# Mutations in a nanobody designed against a pentapeptide repeat protein

The target was a pentapeptide repeat-containing protein from Chloroflexota, possibly a single domain of it.

Target sequence: MPSPRAGCRQDSDFVHPYVEAVTMQFTQNELYMLVNLSSGPLWLVGADLSGARLSRANLRGADLALCNLQNADLRGADLEGASLRGANLTGADLRNANLKGVTLDGATLENTRLHGAVMPDGSVVG

Starting nanobody (VHH): QVQLQESGGGLVQAGGSLRLSCAASGSVSSRAYMGWYRQAPGKQREFVAISLPGDAIYAGSVKGRFTISRDNAKNTVYLQMNSLEPEDTAVYYCNVWQRGRRYWGQGTQVTVSA

Computed backbone of the complex, before any changes:
Amino acid sequence: MPSPRAGCRQDSDFVHPYVEAVTMQFTQNELYMLVNLSSGPLWLVGADLSGARLSRANLRGADLALCNLQNADLRGADLEGASLRGANLTGADLRNANLKGVTLDGATLENTRLHGAVMPDGSVVG
Amino acid sequence: QVQLQESGGGLVQAGGSLRLSCAASGSVSSRAYMGWYRQAPGKQREFVAISLPGDAIYAGSVKGRFTISRDNAKNTVYLQMNSLEPEDTAVYYCNVWQRGRRYWGQGTQVTVSA
């Protein structure tokens, strides 16, 4: 039996079809290029990175303020010194991530996995 | 909002050069990512080059032949395309990303004849 789940979103971001084509989040290939080919910290303020595959990514010093990181895979990612101010990390997987020196003010951490993570103060979740 | 206007496309013989320009109107951060994508007929849009503060990233197929540059005072990004090949034929799109939003121009045609 197929799922009875049917959704109709009331919230519309579309004023014109053109806007729909140009306002989408980074693709996974674009994230790969930014993370692995950039020579300095990334500026990703406000990005929709929900569900992004960022395990073991080098995100040191990145500005991820206000990002949507719901359900993102950040296992083993190096976020040392990054800003996650106001970020939505609901359901994100941060196991074994390096969060030393990260700013988390206003971040949402509900259902976030943190086992083995190095927290902003340097302590390890254990 | 940001609006983008490309110029500089055209027809050129293989081995030739073109310089594309993209002027942005509206509020564009000096930290915004500005770059170029292209789409050949029947193919998916592909990354070409992107300018970041103090940095540039290129697709492997254009590295060494194309150079991206940026004039923040004019909110303009340029793509110098040298040693053009027929395989570079495509519509080239200017792109800006900032603060969770991505903006595209309408594109400029580049045609490289053998």

The site combined helical target residues (E30, M33, L34, L37) with loop residues, including Q25, F26, S38, S39 and W43 to A47. Numbering runs sequentially along each chain, not by an antibody scheme. All structures and outcomes were computed, so every statement about binding is a prediction from a modelled interface.

In the starting model, the binder's CDR1 lay against target F26, L34 and W43, and its CDR2 against L34, L37 and S39. CDR3 covered target F26 and the W43 loop and reached E30, while the framework met the helix. Each mutant was made from, and compared with, the best design so far, called the parent sequence.

## R102->N

Of the two, the parent sequence and the R102->N mutant, the parent was the better predicted binder. Binder R102, in CDR3, had formed a salt bridge with target E30. The short, neutral asparagine only grazed target Q25, and the pose shifted. Binder G100 gained a backbone hydrogen bond to Q25, apparently too little compensation, and the mutation was dropped.

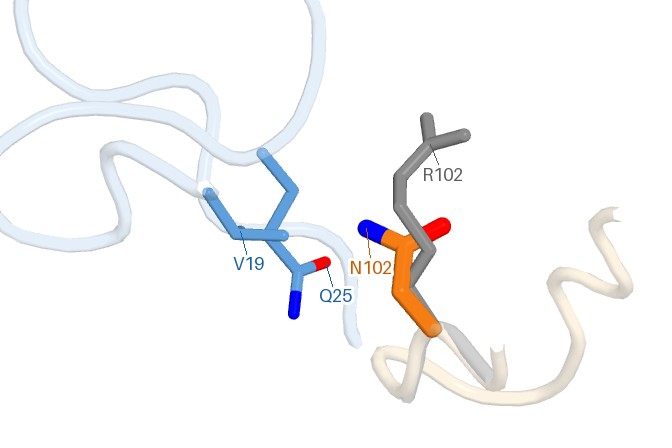
R102->N near target V19 and Q25, with the old binder laid onto the new pose, the old side chain gray, the new one orange and target residues blue. These views use one predicted model apiece and draw its polar contacts as dashes; the discussion ignores those that don't recur across predictions.

## R102->Q

Predicted affinity for the R102->Q mutant stayed about the same. The salt bridge to target E30 was again lost, but glutamine, one methylene longer than asparagine, hydrogen-bonded to the backbone of target Q25. This suggested that another well-placed contact could substitute for the charge pair. The parent sequence was retained.

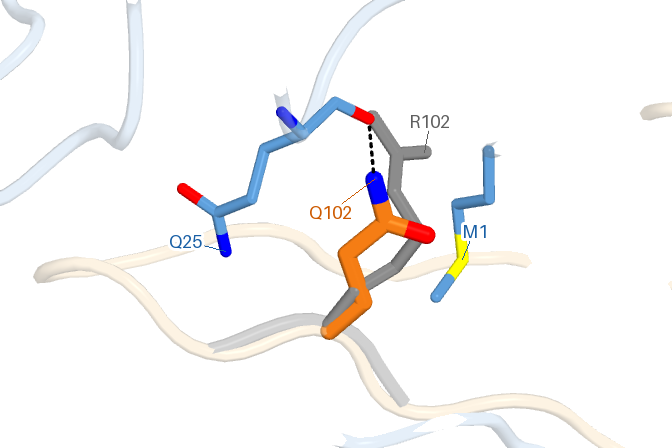
R102->Q near target M1 and Q25, with the old binder laid onto the new pose.

## I57->Y

For I57->Y, the prediction was much weaker binding than for the parent sequence. Binder I57, in CDR2, had rested on L34 and L37 of the target helix. With tyrosine, the nanobody could not be placed reliably. A large, rigid ring may fit poorly against these leucines, and isoleucine was kept.

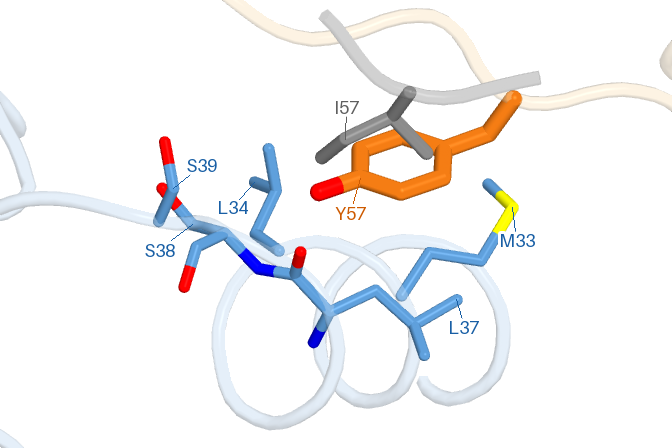
I57->Y beside target M33, L34, L37, S38 and S39.

## R101->H + R102->M

The R101->H + R102->M mutant was predicted to bind more tightly than the parent sequence. In CDR3, R101 had made no consistent contact, and histidine only brushed target Q25. M102 gave up the salt bridge to target E30 and lay against Q25 and F26, a setting suited to a flexible nonpolar chain. The pose shifted, bringing binder Y33 onto target L44 and giving binder G100 a backbone hydrogen bond to Q25.

The contacts pointed toward methionine, but neither mutation was tested alone, so the gain belonged to the pair. This mutant became the parent sequence.

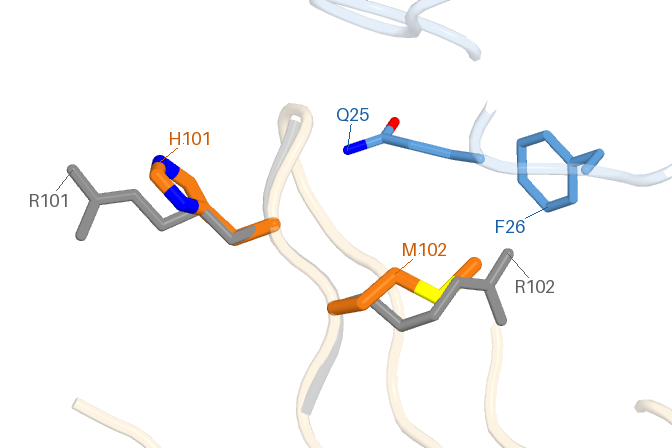
R101->H + R102->M near target Q25 and F26, with the old binder laid onto the new pose.

## Y33->V + D55->Y

Between the parent sequence and the Y33->V + D55->Y mutant, the prediction strongly favored the parent. Binder Y33, in CDR1, had packed against target F26, L34 and L44 and hydrogen-bonded to the W43 backbone. Binder D55, in CDR2, had hydrogen-bonded to target S38 and S39.

The mutant had no dependable pose. Valine lacks tyrosine's reach and hydroxyl, while tyrosine is far bulkier than aspartate, so either change could have been responsible. Both were discarded.

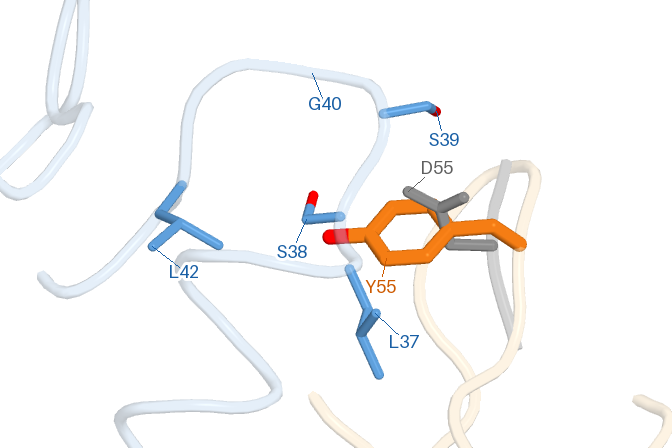
D55->Y near target L37, S38, S39, G40 and L42, with the mutant laid onto the earlier design's pose.

## I57->S

Predicted affinity fell sharply with I57->S. In the current parent sequence, binder I57 covered target M33 as well as L34 and L37, whereas the serine mutant yielded no trustworthy complex. A small polar side chain probably left this hydrophobic patch uncovered. Taken with the tyrosine result, this suggested that both shape and nonpolar character mattered, and isoleucine remained.

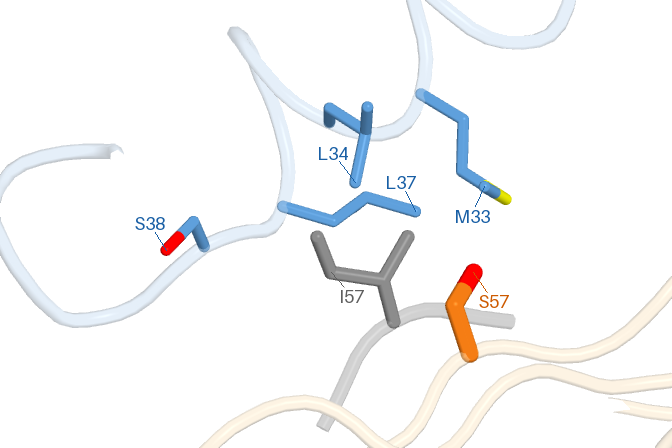
I57->S beside target M33, L34, L37 and S38.

## I57->M

For I57->M, computed binding improved relative to the parent sequence. Methionine preserved isoleucine's contacts with target M33, L34 and L37 and extended to S38. Its unbranched, flexible chain could plausibly follow the helix surface, offering the nonpolar coverage that serine lacked without tyrosine's rigid bulk. The mutation was carried forward.

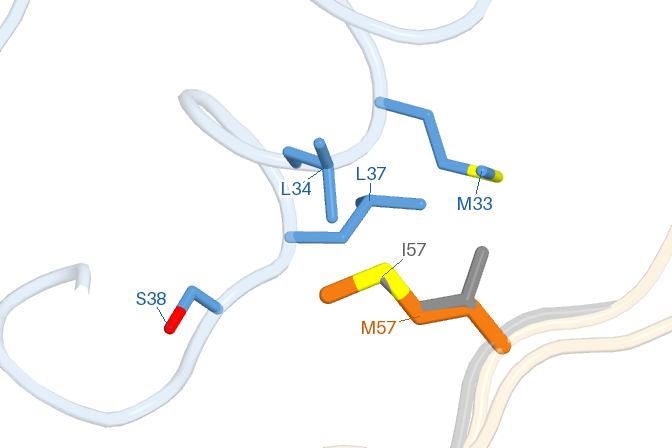
I57->M beside target M33, L34, L37 and S38, with the old binder laid onto the new pose.

## W97->F

The W97->F mutant was expected to bind more tightly than the parent sequence. Binder W97, in CDR3, had contacted target F26, W43, L44 and A47, and phenylalanine kept all but W43. Binder Y33 also lost its packing against W43, while binder S29 came into contact with it.

The contacts alone did not explain the gain, although the smaller ring may have seated more comfortably among these nonpolar residues. F97 joined the parent sequence.

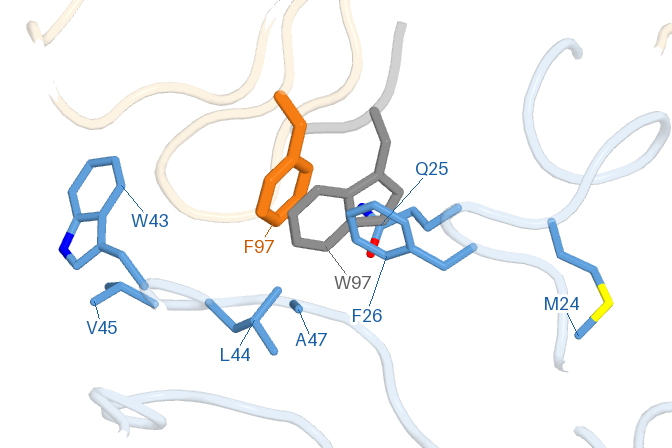
W97->F among target M24, Q25, F26, W43, L44, V45 and A47.

## D55->I

Of the parent sequence and the D55->I mutant, the parent was by far the better predicted binder. Binder D55 had nestled against target S38 and S39, hydrogen-bonding to both and to the S39 backbone. Isoleucine, whose side chain cannot form such bonds, made only marginal contact with target L37, S38 and S39. This single mutation indicated that the aspartate was an important polar anchor, and D55 was kept.

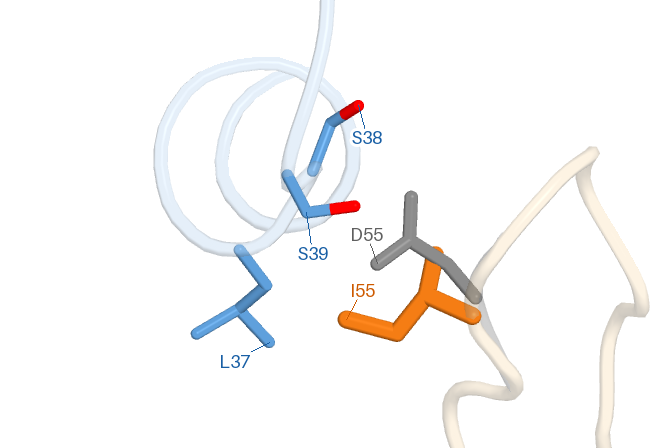
D55->I near target L37, S38 and S39, with the old binder laid onto the new pose.

## F97->A

Predicted affinity for the F97->A mutant dropped steeply. The binder's phenyl ring had sat against target F26, L44 and A47, and without it the binding orientation was uncertain. The earlier gain from shrinking tryptophan therefore did not extend to a methyl group, which probably left a gap in the hydrophobic interface. F97 was retained.

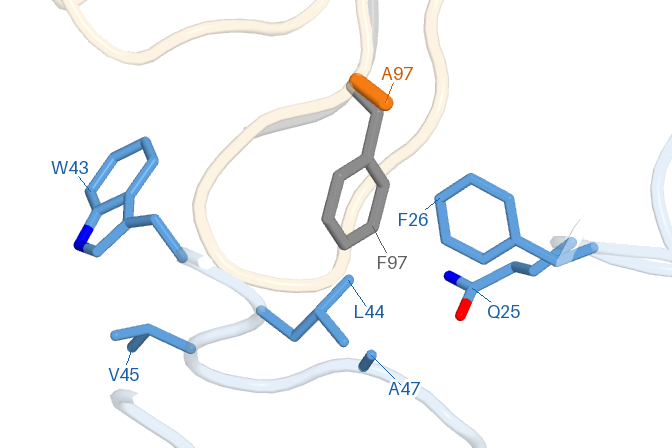
F97->A near target Q25, F26, W43, L44, V45 and A47, with the mutant laid onto the earlier design's pose.

## G54->D + D55->T

For G54->D + D55->T, computed binding was greatly weakened relative to the parent sequence. Binder G54 had only skimmed target S39, and D54 made a backbone hydrogen bond to it. T55, however, lost the aspartate's hydrogen bonds and lay loosely beside target L37, S38 and S39.

Placing an aspartate one position earlier thus did not restore the anchor, though losing glycine's flexibility may also have hurt the CDR2 loop. Neither mutation was kept.

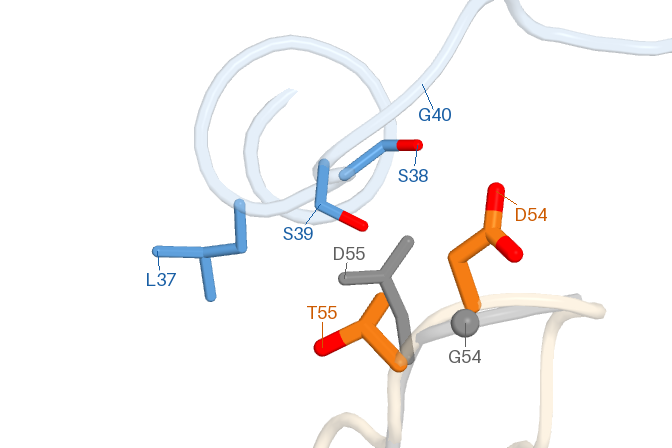
G54->D + D55->T near target L37, S38, S39 and G40.

## A32->V

The A32->V mutant was predicted to bind far more loosely than the parent sequence. At this CDR1 position, alanine and valine alike scarcely touched target W43, but the pose shifted. Binder Y33 left target F26 and L44 for W43, and binder S29 lost W43. Binder R31 gained a salt bridge to target D63, and binder P53 a backbone hydrogen bond to target S39.

The branched side chain may have displaced CDR1, costing Y33 packing that the new polar contacts could not replace. Alanine stayed.

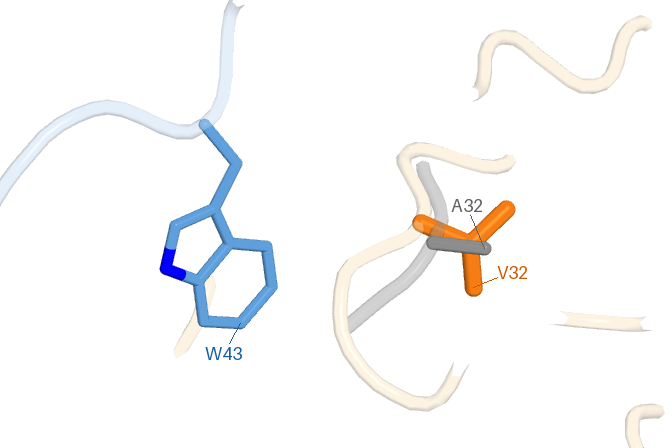
A32->V beside target W43.

## L52->Y

Between the parent sequence and the L52->Y mutant, the prediction favored the parent by a wide margin. Binder L52, in CDR2, had leaned on target L34, and the tyrosine mutant gave no credible pose. As at binder position 57, an aromatic ring may have been too bulky beside the helix. Leucine was retained.

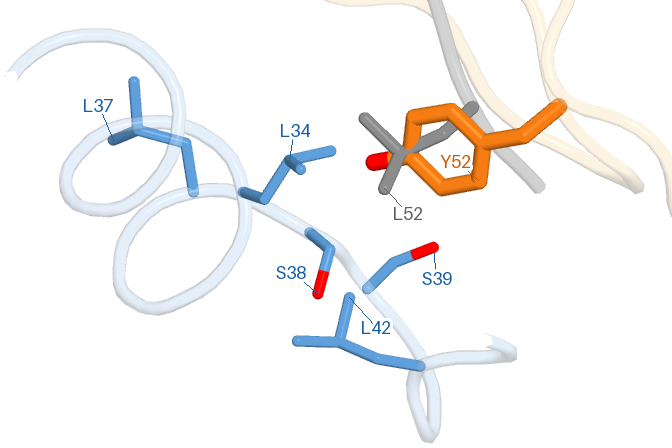
L52->Y near target L34, L37, S38, S39 and L42.

## M102->E

Predicted affinity declined greatly with M102->E. Methionine's packing on target Q25 and F26 gave way to a complex that could not be modelled with confidence. Since similarly sized glutamine had been tolerated in the starting design, the negative charge was the likely problem. A carboxylate is costly to bury against a phenyl ring and might also be repelled by target E30. The mutation was discarded.

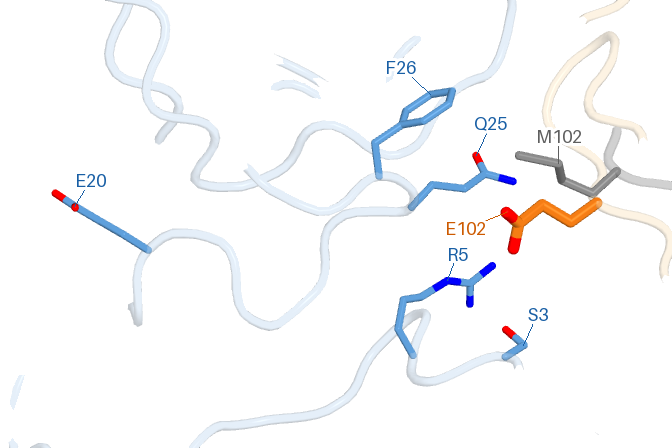
M102->E with target S3, R5, E20, Q25 and F26.

## D55->S + F97->L

For D55->S + F97->L, the prediction was much weaker binding than for the parent sequence. Binder D55 had held target S38 and S39, and binder F97 had covered F26, L44 and A47, but the mutant had no reliable pose. Serine is shorter than aspartate and uncharged, while leucine lacks a flat aromatic face. Their effects could not be separated, so leucine's own suitability remained unknown. Both were dropped.

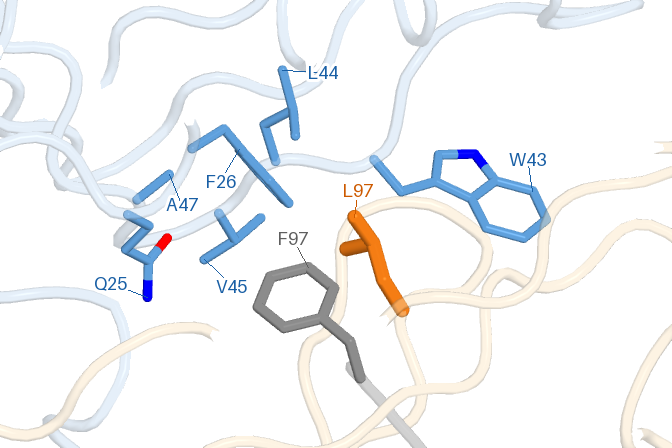
F97->L near target Q25, F26, W43, L44, V45 and A47.

## S29->Y + R99->F

The S29->Y + R99->F mutant was expected to bind more loosely than the parent sequence. Binder S29 in CDR1 and R99 in CDR3 had both lain against target W43. F99 kept that contact and added target V45, but Y29 found no stable partner. The lost contact at position 29 or the removal of arginine could each have outweighed the added packing, and neither mutation was adopted.

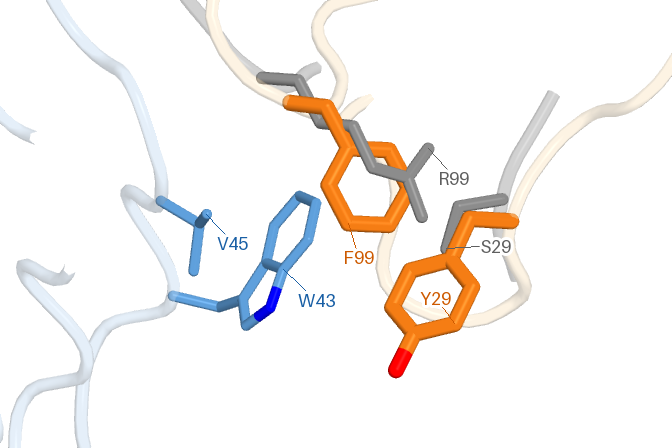
S29->Y + R99->F near target W43 and V45.

## The resulting design

The best design carried I57->M + W97->F + R101->H + R102->M. It was predicted to bind far better than the starting nanobody, with a confidently modelled interface.

Final sequence: QVQLQESGGGLVQAGGSLRLSCAASGSVSSRAYMGWYRQAPGKQREFVAISLPGDAMYAGSVKGRFTISRDNAKNTVYLQMNSLEPEDTAVYYCNVFQRGHMYWGQGTQVTVSA

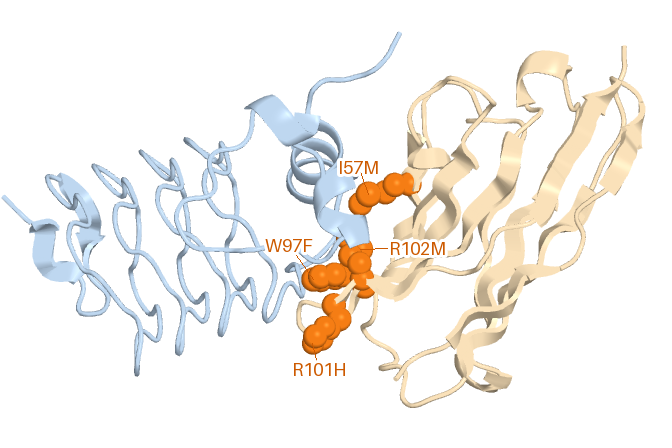
The whole final complex, with the target pale blue, the binder pale orange and side chains that differ from the start as orange spheres.

## What the target wants from a binder

The predictions favored closely fitted hydrophobic side chains alongside a polar anchor. On the target helix, they preferred methionine at binder position 57 and leucine at 52. Against target F26, L44 and A47, phenylalanine was the best residue tried at binder position 97. Methionine at 102, introduced with H101, covered target Q25 and F26 and needed no salt bridge to E30. Binder D55 anchored target S38 and S39, and every mutant lacking it was predicted to bind far worse.

Binder Y33 spanned target F26, L34, L44 and the W43 backbone, though it was never mutated alone. Binder S29, R31, Q98 and R99 surrounded target W43, binder G100 bonded to Q25 and V45, and framework Y37 and F47 met the helix.

The predictions disfavored tyrosine at binder positions 52 and 57, serine at 57, alanine at 97, asparagine or glutamate at 102, and valine at 32, where even a peripheral change altered the modelled pose.